The target was a GIY-YIG nuclease family protein from Eggerthellaceae, possibly a single domain of it. Its binding site combined a helical face of hydrophobic and charged side chains with neighboring strands and loops.

Target sequence: MLPPDEPPAFFVYVLACADGTLYTGYTNDVEQRVRTHNAGKGAKYTRGRTPVEVVAQARFATKHEAMSAEFRFKRLSRAAKDDLLARARTAGFAEALAALQTGPRDAEPADAGADPGEGASR

Starting 65-residue minibinder: PSIDVEKFLAAFMEFYYLNPEKGERLFKFAEKNGIDTNNGYQMIEELSEEQLELFYKEYLKVKAQ

Predicted structure:
């Protein structure tokens, strides 16, 4: 059976790591990438923090849209990531990410590169 | 290698965000050189030493344009 004739897939995904931290990534195939992470062959950040579980994913029409959304989400404080993920449960992760561009001050860059204590993320 | 992978990754993510056309040229350069770009920015952590030097040099060239 040939695969469907669909556009290339561009995903942003968020993992919950075994230590309670979050990891955000981009991939063309979320299921395969998660298997790679759990085999200890993924990003350096996750290798000591397996098993990982997908807590959100979003498909985008283009690579640029996906990677831009990944960048913006990664810069959020852990608290802001948690808030966005909570909204994603009702509105969908892609829609929650799209709202981030006009988001409130909780997306403020002042938290860039410094995560709150418990629940650090990357 | 003198390249700080973590700093380069952070710089490249910002560069791509601000310069998507130039960033896409760098991803196409990576693909042309046999680098798997399916994982976007994180490929930088997965490069061999030789691939990292090659990609970093091209990044600096494109950034200067």
């Amino acid at each position: 059976m040939l695969p469907p004739d669909e556009p290339p897939a561009f995903f942003v995904y968020v993992l919950a790591c075994a230590d309670g931290t979050l990891y955000t990534g981009y991939t063309n195939d979320v299921e395969q990438r998660v298997r790679t992470h759990n085999a200890g062959k993924g990003a350096k950040y996750t290798r000591g923090r397996t098993p990982v579980e997908v807590v959100a994913q979003a498909r985008f029409a283009t690579k640029h849209e996906a990677m831009s959304a990944e960048f913006r989400f990664k810069r959020l404080s852990r608290a802001a990531k948690d808030d966005l993920l909570a909204r994603a449960r009702t509105a969908g992760f892609a829609e929650a990410l799209a709202a981030l561009q006009t988001g409130p001050r909780d997306a403020e860059p002042a938290d860039a590169g410094a995560d709150p204590g418990e629940g650090a993320s990357r | 290698p003198s390249i700080d992978v973590e700093k380069f990754l952070a710089a490249f993510m910002e560069f791509y965000y601000l310069n998507p056309e130039k960033g896409e040229r760098l991803f196409k350069f990576a693909e042309k050189n046999g680098i798997d770009t399916n994982n976007g920015y994180q490929m930088i952590e997965e490069l061999s030493e030789e691939q990292l030097e090659l990609f970093y040099k091209e990044y600096l060239k494109v950034k200067a344009q």

All structures and changes in binding described here were computed, and none was measured.

At the start, binder M13, E14, Y16 and Y17 in helix 1 and P20, E24 and F27 in helix 2 lay along the target's helical face, from K63 to K74. Binder loop residues N38 and N39 met target N28 and T27, while Y41, Q42 and E46 in helix 3 reached target M67, Y23 and R33, respectively. Each variant was made by editing the best binder so far, called the incumbent.

## Variant 1

Y17E+G40I+E46W was predicted to be severely damaging. No reliable binding arrangement emerged. In the incumbent, Y17 had rested against target S68, F71 and R72, G40 had grazed target Y26 and M67, and E46 had formed a salt bridge with target R33. Lost packing, crowding in the loop or the missing charge could each have contributed.

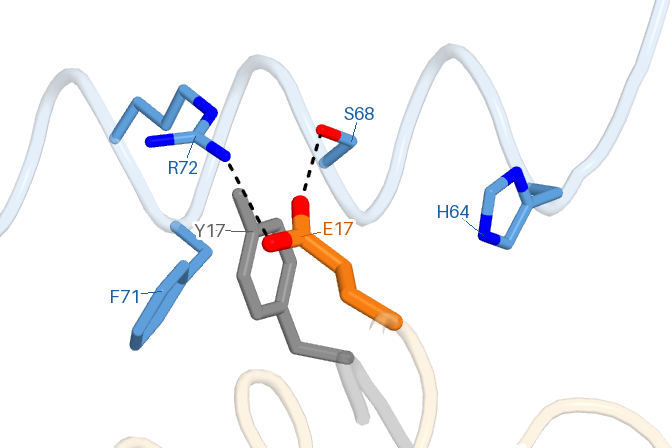
Y17E near target H64, S68, F71 and R72, with the old side chain gray, the new one orange and target residues blue. Dashes in these pictures mark polar contacts in a single prediction; the text follows the consensus of the predictions, so the two can differ.

## Variant 2

Y17H was predicted to be neutral and was not retained. The smaller ring still lay against target F71 but gave up target S68 and R72, and binder Y41 lost its hydrogen bond to the target M67 backbone. Keeping a ring against the phenylalanine may have been enough.

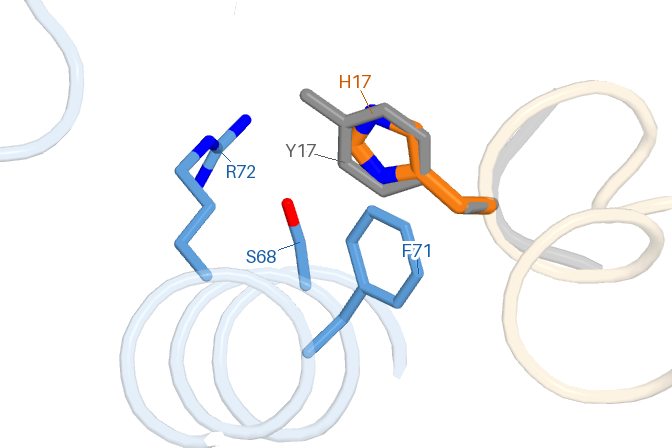
Y17H beside target S68, F71 and R72.

## Variant 3

The calculation strongly disfavored E14D+Y16H+G40A. The binder could no longer be placed with confidence. Previously, binder E14 had touched target F71, Y16 had covered target H64 and M67, and G40 had sat close to target Y26 and M67. The effects of shrinking the helix 1 side chains and enlarging the loop residue could not be separated.

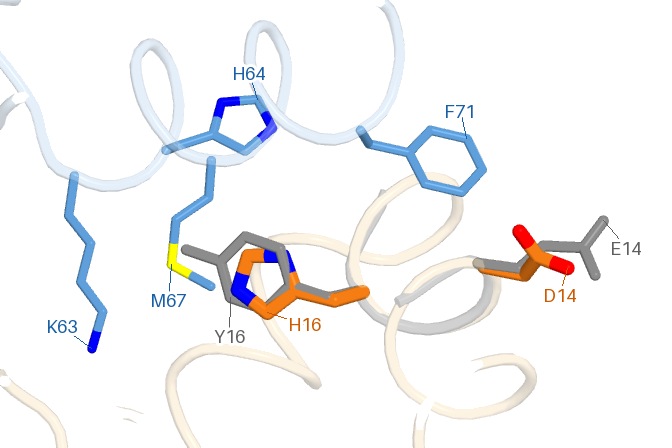
Y16H and E14D, overlaid on the incumbent's pose, with target K63, H64, M67 and F71.

## Variant 4

With Y17T+G40A, predicted affinity decreased. Of the tyrosine's partners, threonine kept only target F71. The alanine pressed on target Y26 and M67, which glycine had only brushed, and binder N39 lost its hydrogen bond to target T27. The added methyl may have displaced the loop, although the missing ring was also a possible cause.

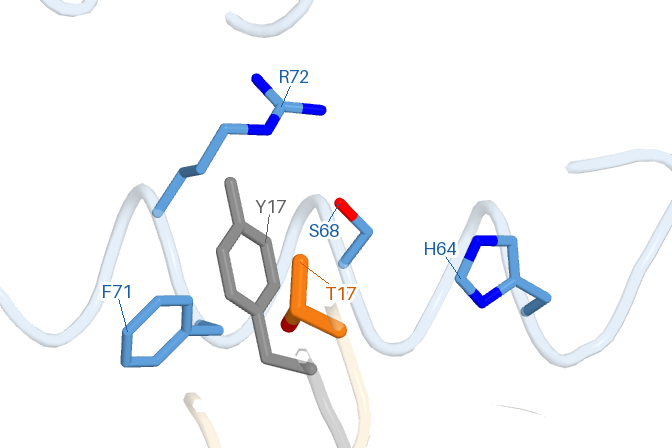
Y17T with target H64, S68, F71 and R72.

## Variant 5

M13L+N38A+N39Y was predicted to destabilize the complex. Leucine retained target F71 but, unlike the longer methionine, did not reach target K74. The binder loop lost both the backbone hydrogen bond from position 38 to target N28 and the bond from position 39 to target T27. New hydrogen bonds from helix 3 to target K74 and T24 apparently did not compensate.

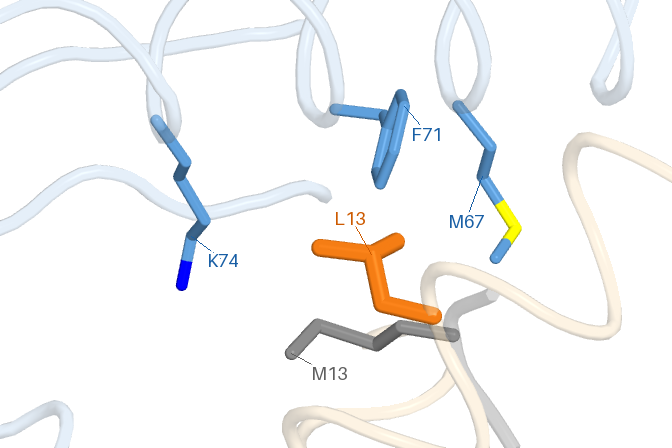
M13L beside target M67, F71 and K74.

## Variant 6

Q42D+E45M left predicted affinity essentially unchanged, so the incumbent stood. In binder helix 3, aspartate preserved the glutamine's hydrogen bond to target Y23 and added a salt bridge with target R33. Methionine found no lasting partner where glutamate had skimmed target A43, K44 and R122. A gain and a loss may have cancelled.

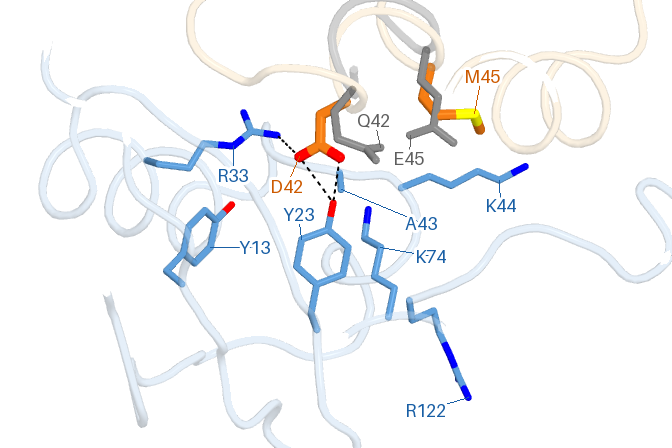
Q42D and E45M among target residues including Y23, R33, A43 and K44.

## Variant 7

Q42D alone was predicted to be beneficial and gave the new incumbent. Aspartate again kept the bond to target Y23 and paired with the positive target R33, as neutral glutamine could not. Binder E45 also gained a hydrogen bond to the target K44 backbone. Comparison with variant 6 suggested that E45M had masked the benefit, perhaps by precluding this bond.

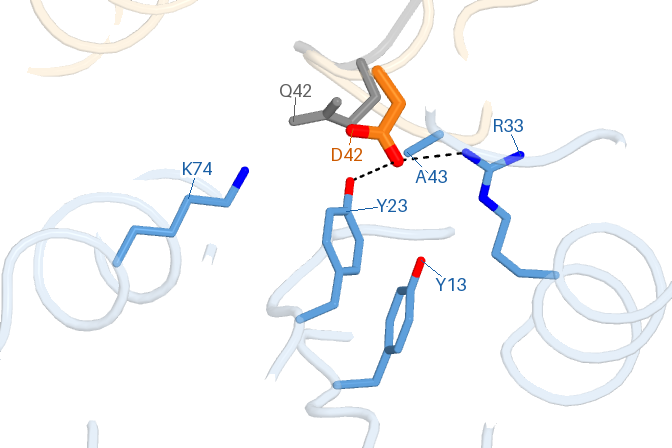
Q42D with target Y13, Y23, R33, A43 and K74.

## Variant 8

K32E was predicted to be tolerated, without gain, and was not kept. Neither lysine nor glutamate at this helix 2 position made sustained contact with the target, which probably explains why reversing the charge mattered so little.

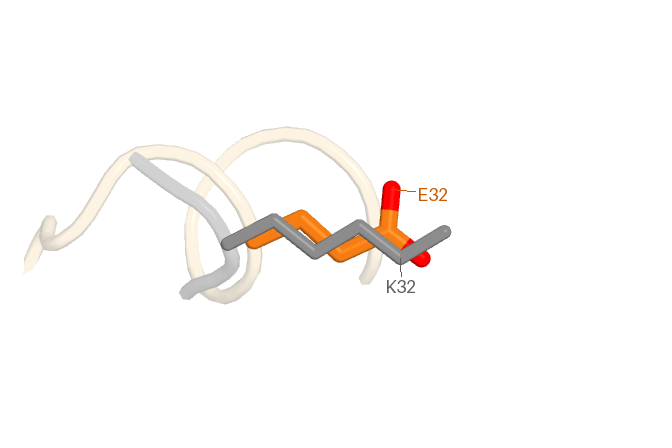
K32E, with no target residue near enough to draw.

## Variant 9

Predicted affinity increased with Y17H+E24N+N39Q, and all three edits were carried forward. Histidine maintained the packing against target F71 and R72, while adding a hydrogen bond to target S68 and, through its backbone, another to target H64. Binder Y16 and T37 gained hydrogen bonds to target H64 and K63, respectively. Meanwhile, binder position 24 lost its salt bridge with target K63, and position 39 its bond to target T27. Because Y17H alone had been neutral, the benefit seemed to depend on the surrounding sequence.

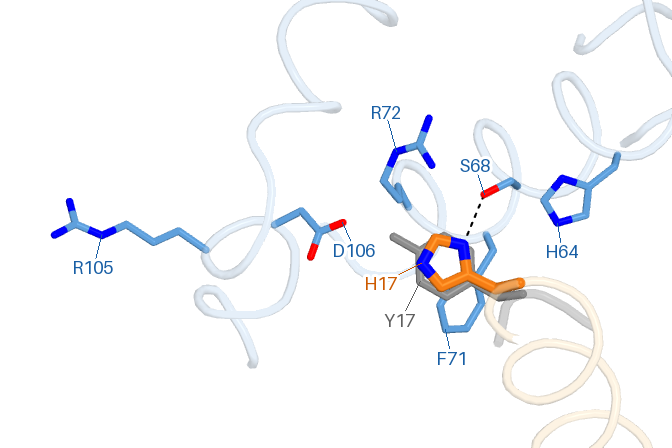
Y17H among target residues including H64, S68, F71 and R72.

## Variant 10

E21D+Y41E was favored by the calculation and became the incumbent. Binder position 21 had no stable target contact before or after. At position 41, tyrosine had leaned on target M67 and E70 and bonded to the former's backbone. Glutamate stayed against target M67 and formed a salt bridge with target K74, which plausibly outweighed repulsion from target E70. Binder M13 also gained packing against target E70 and K74, and binder Q39 a hydrogen bond to target T27.

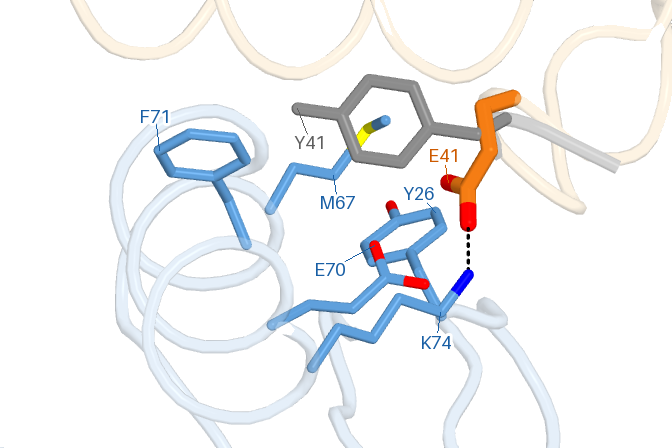
Y41E with target Y26, M67, E70, F71 and K74.

## Variant 11

H17N was predicted to be highly deleterious. Asparagine preserved the hydrogen bond to target S68, but not the packing against target F71 and R72 or the backbone bond to target H64. Binder E14 also parted from target F71. This single edit suggested that position 17 needed the packing surface of a ring, for which a small polar group was no substitute.

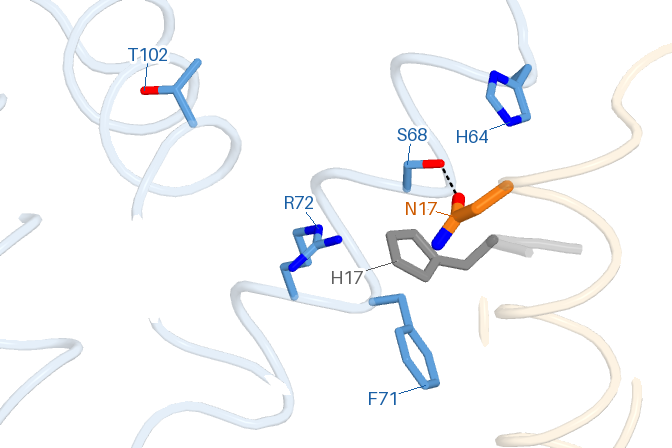
H17N near target H64, S68, F71 and R72.

## Variant 12

E6R+Q39R+E41A sharply decreased predicted affinity. Both arginines approached like charges: binder R6, at a previously unengaged position, neared target R122, and binder R39 lay against target R33 without the former bond to target T27. Alanine removed the salt bridge to target K74, and binder D42 switched to that lysine from target R33. Making the binder more positive probably suited this surface poorly.

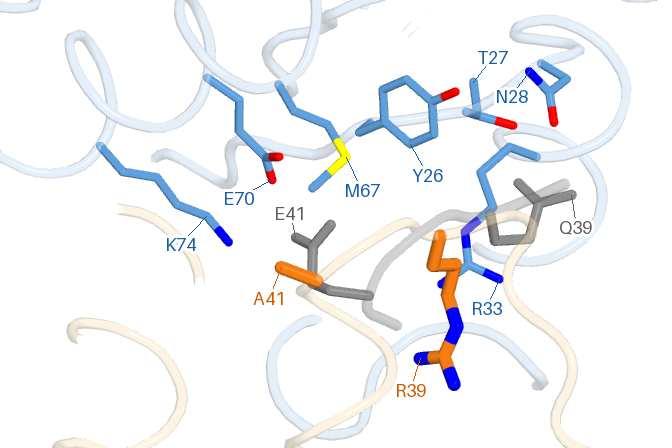
Q39R and E41A among target residues including T27, R33, M67 and K74.

## Variant 13

E6P+E41Q+D42S was predicted to destabilize the complex greatly. Glutamine hydrogen-bonded to target M67 and E70, and serine kept the bond to target Y23, but the salt bridges to target K74 and R33 were gone. Neutral polar groups seemed poor replacements for the acids, although proline, still out of contact at position 6, could also have weakened helix 1.

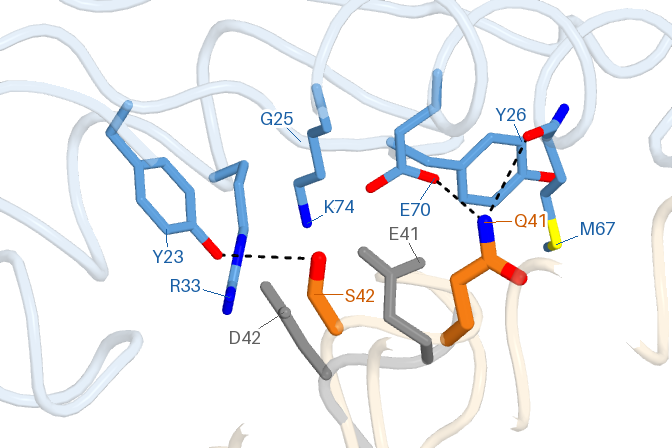
E41Q and D42S near target Y23, R33, M67, E70 and K74.

## Variant 14

M13R+E45Q was heavily disfavored by the calculation. Like methionine, arginine lay against target F71 and K74, but it brought a positive charge next to the lysine. Glutamine lost the glutamate's bond to the target K44 backbone, and hydrogen bonds from binder Y16, T37 and Q39 also disappeared. Either edit may have unsettled the wider interface.

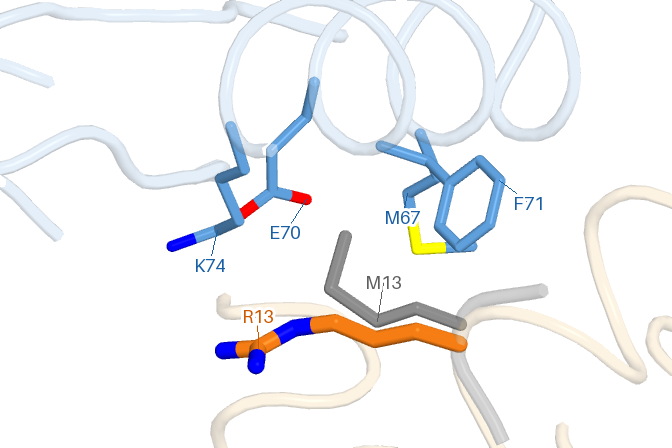
M13R beside target M67, E70, F71 and K74.

## Variant 15

D21A+E41Y was predicted to be deleterious. Binder position 21 remained out of contact. Tyrosine recovered its earlier contacts with target M67 and E70 at the expense of the salt bridge to target K74, and the contacts that binder M13 and Q39 had gained in variant 10 vanished. This near reversal supported a preference for glutamate at position 41.

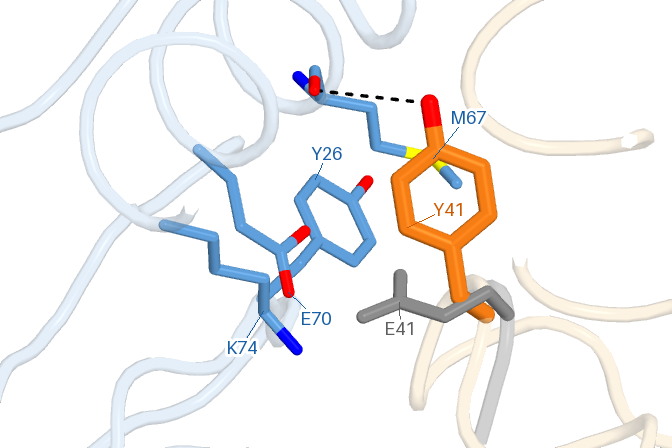
E41Y with target Y26, M67, E70 and K74.

## Variant 16

Predicted affinity held about level with T37D, which was not adopted. This loop residue kept its backbone bond to target K63, while its side chain exchanged a hydrogen bond for a salt bridge with the same lysine. Binder Q39 lost its bond to target T27, possibly offsetting any gain.

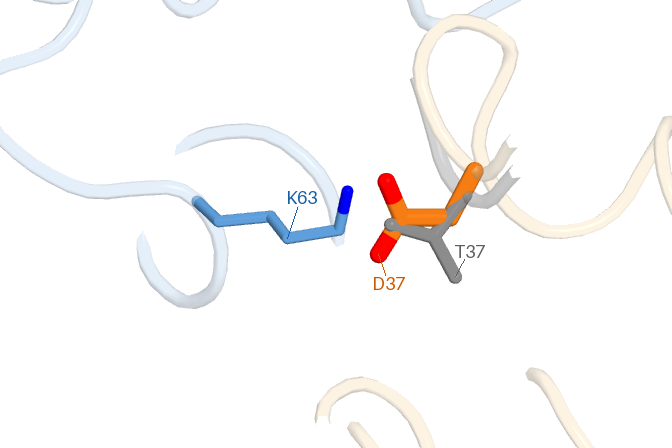
T37D beside target K63.

## Variant 17

H17M+F27V was predicted to be very damaging. Methionine covered target S68, F71 and R72 but lacked the histidine's hydrogen bonds. In helix 2, valine scarcely reached target K63, whereas phenylalanine had spanned target K63 and M67. The binder shifted, and its N38 lost the backbone pairing with target N28, suggesting that one or both rings had helped to seat it.

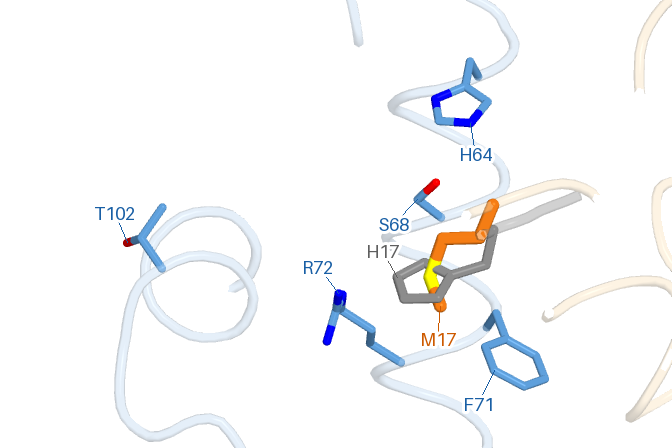
H17M near target H64, S68, F71 and R72.

## Variant 18

E45W decreased predicted affinity. Tryptophan settled against target A43 and K44 but forfeited the glutamate's hydrogen bond to the target K44 backbone. As with methionine earlier, a hydrophobic side chain appeared less suited to this target loop than a carboxylate.

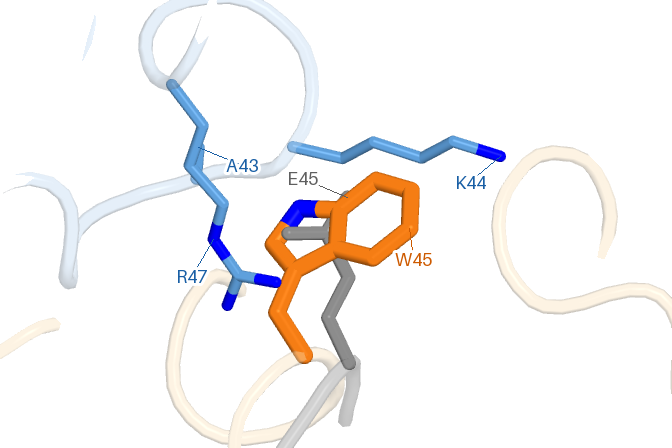
E45W beside target A43, K44 and R47.

## The final design

The best design was variant 10, carrying Y17H+E21D+E24N+N39Q+Y41E+Q42D. It was strongly favored over the start by the calculation, and its interface was modelled with confidence.

Final sequence: PSIDVEKFLAAFMEFYHLNPDKGNRLFKFAEKNGIDTNQGEDMIEELSEEQLELFYKEYLKVKAQ

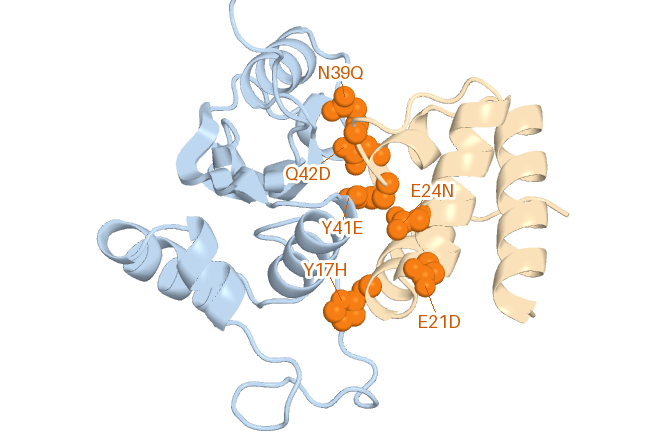
The final complex, with the target pale blue, the binder pale orange and side chains that differ from the start as orange spheres.

## What the predictions favored

Along the target's helical face, the predictions favored broad packing surfaces. Binder position 17 did best with a ring against target F71, either tyrosine or histidine, the latter also able to bond to target S68. The best design retained M13 against target F71 and K74, Y16 against target H64 and M67, and F27 against target K63 and M67, although these were only replaced alongside other edits.

In binder helix 3, the predictions favored acids with specific partners: E41 for target K74, D42 for target R33 and Y23, and E45 for the target K44 backbone. The preceding loop accepted threonine or aspartate at 37 opposite target K63. Favored designs also kept binder N38 paired with target N28, an amide at 39 near target T27, and glycine at 40.

The changes to avoid were asparagine at binder position 17 and hydrophobic residues at 45. On the less direct evidence of combined edits, the predictions also argued against neutralizing positions 41 and 42, shrinking the rings at 16 and 27, enlarging G40, and placing arginine beside target R33 or K74.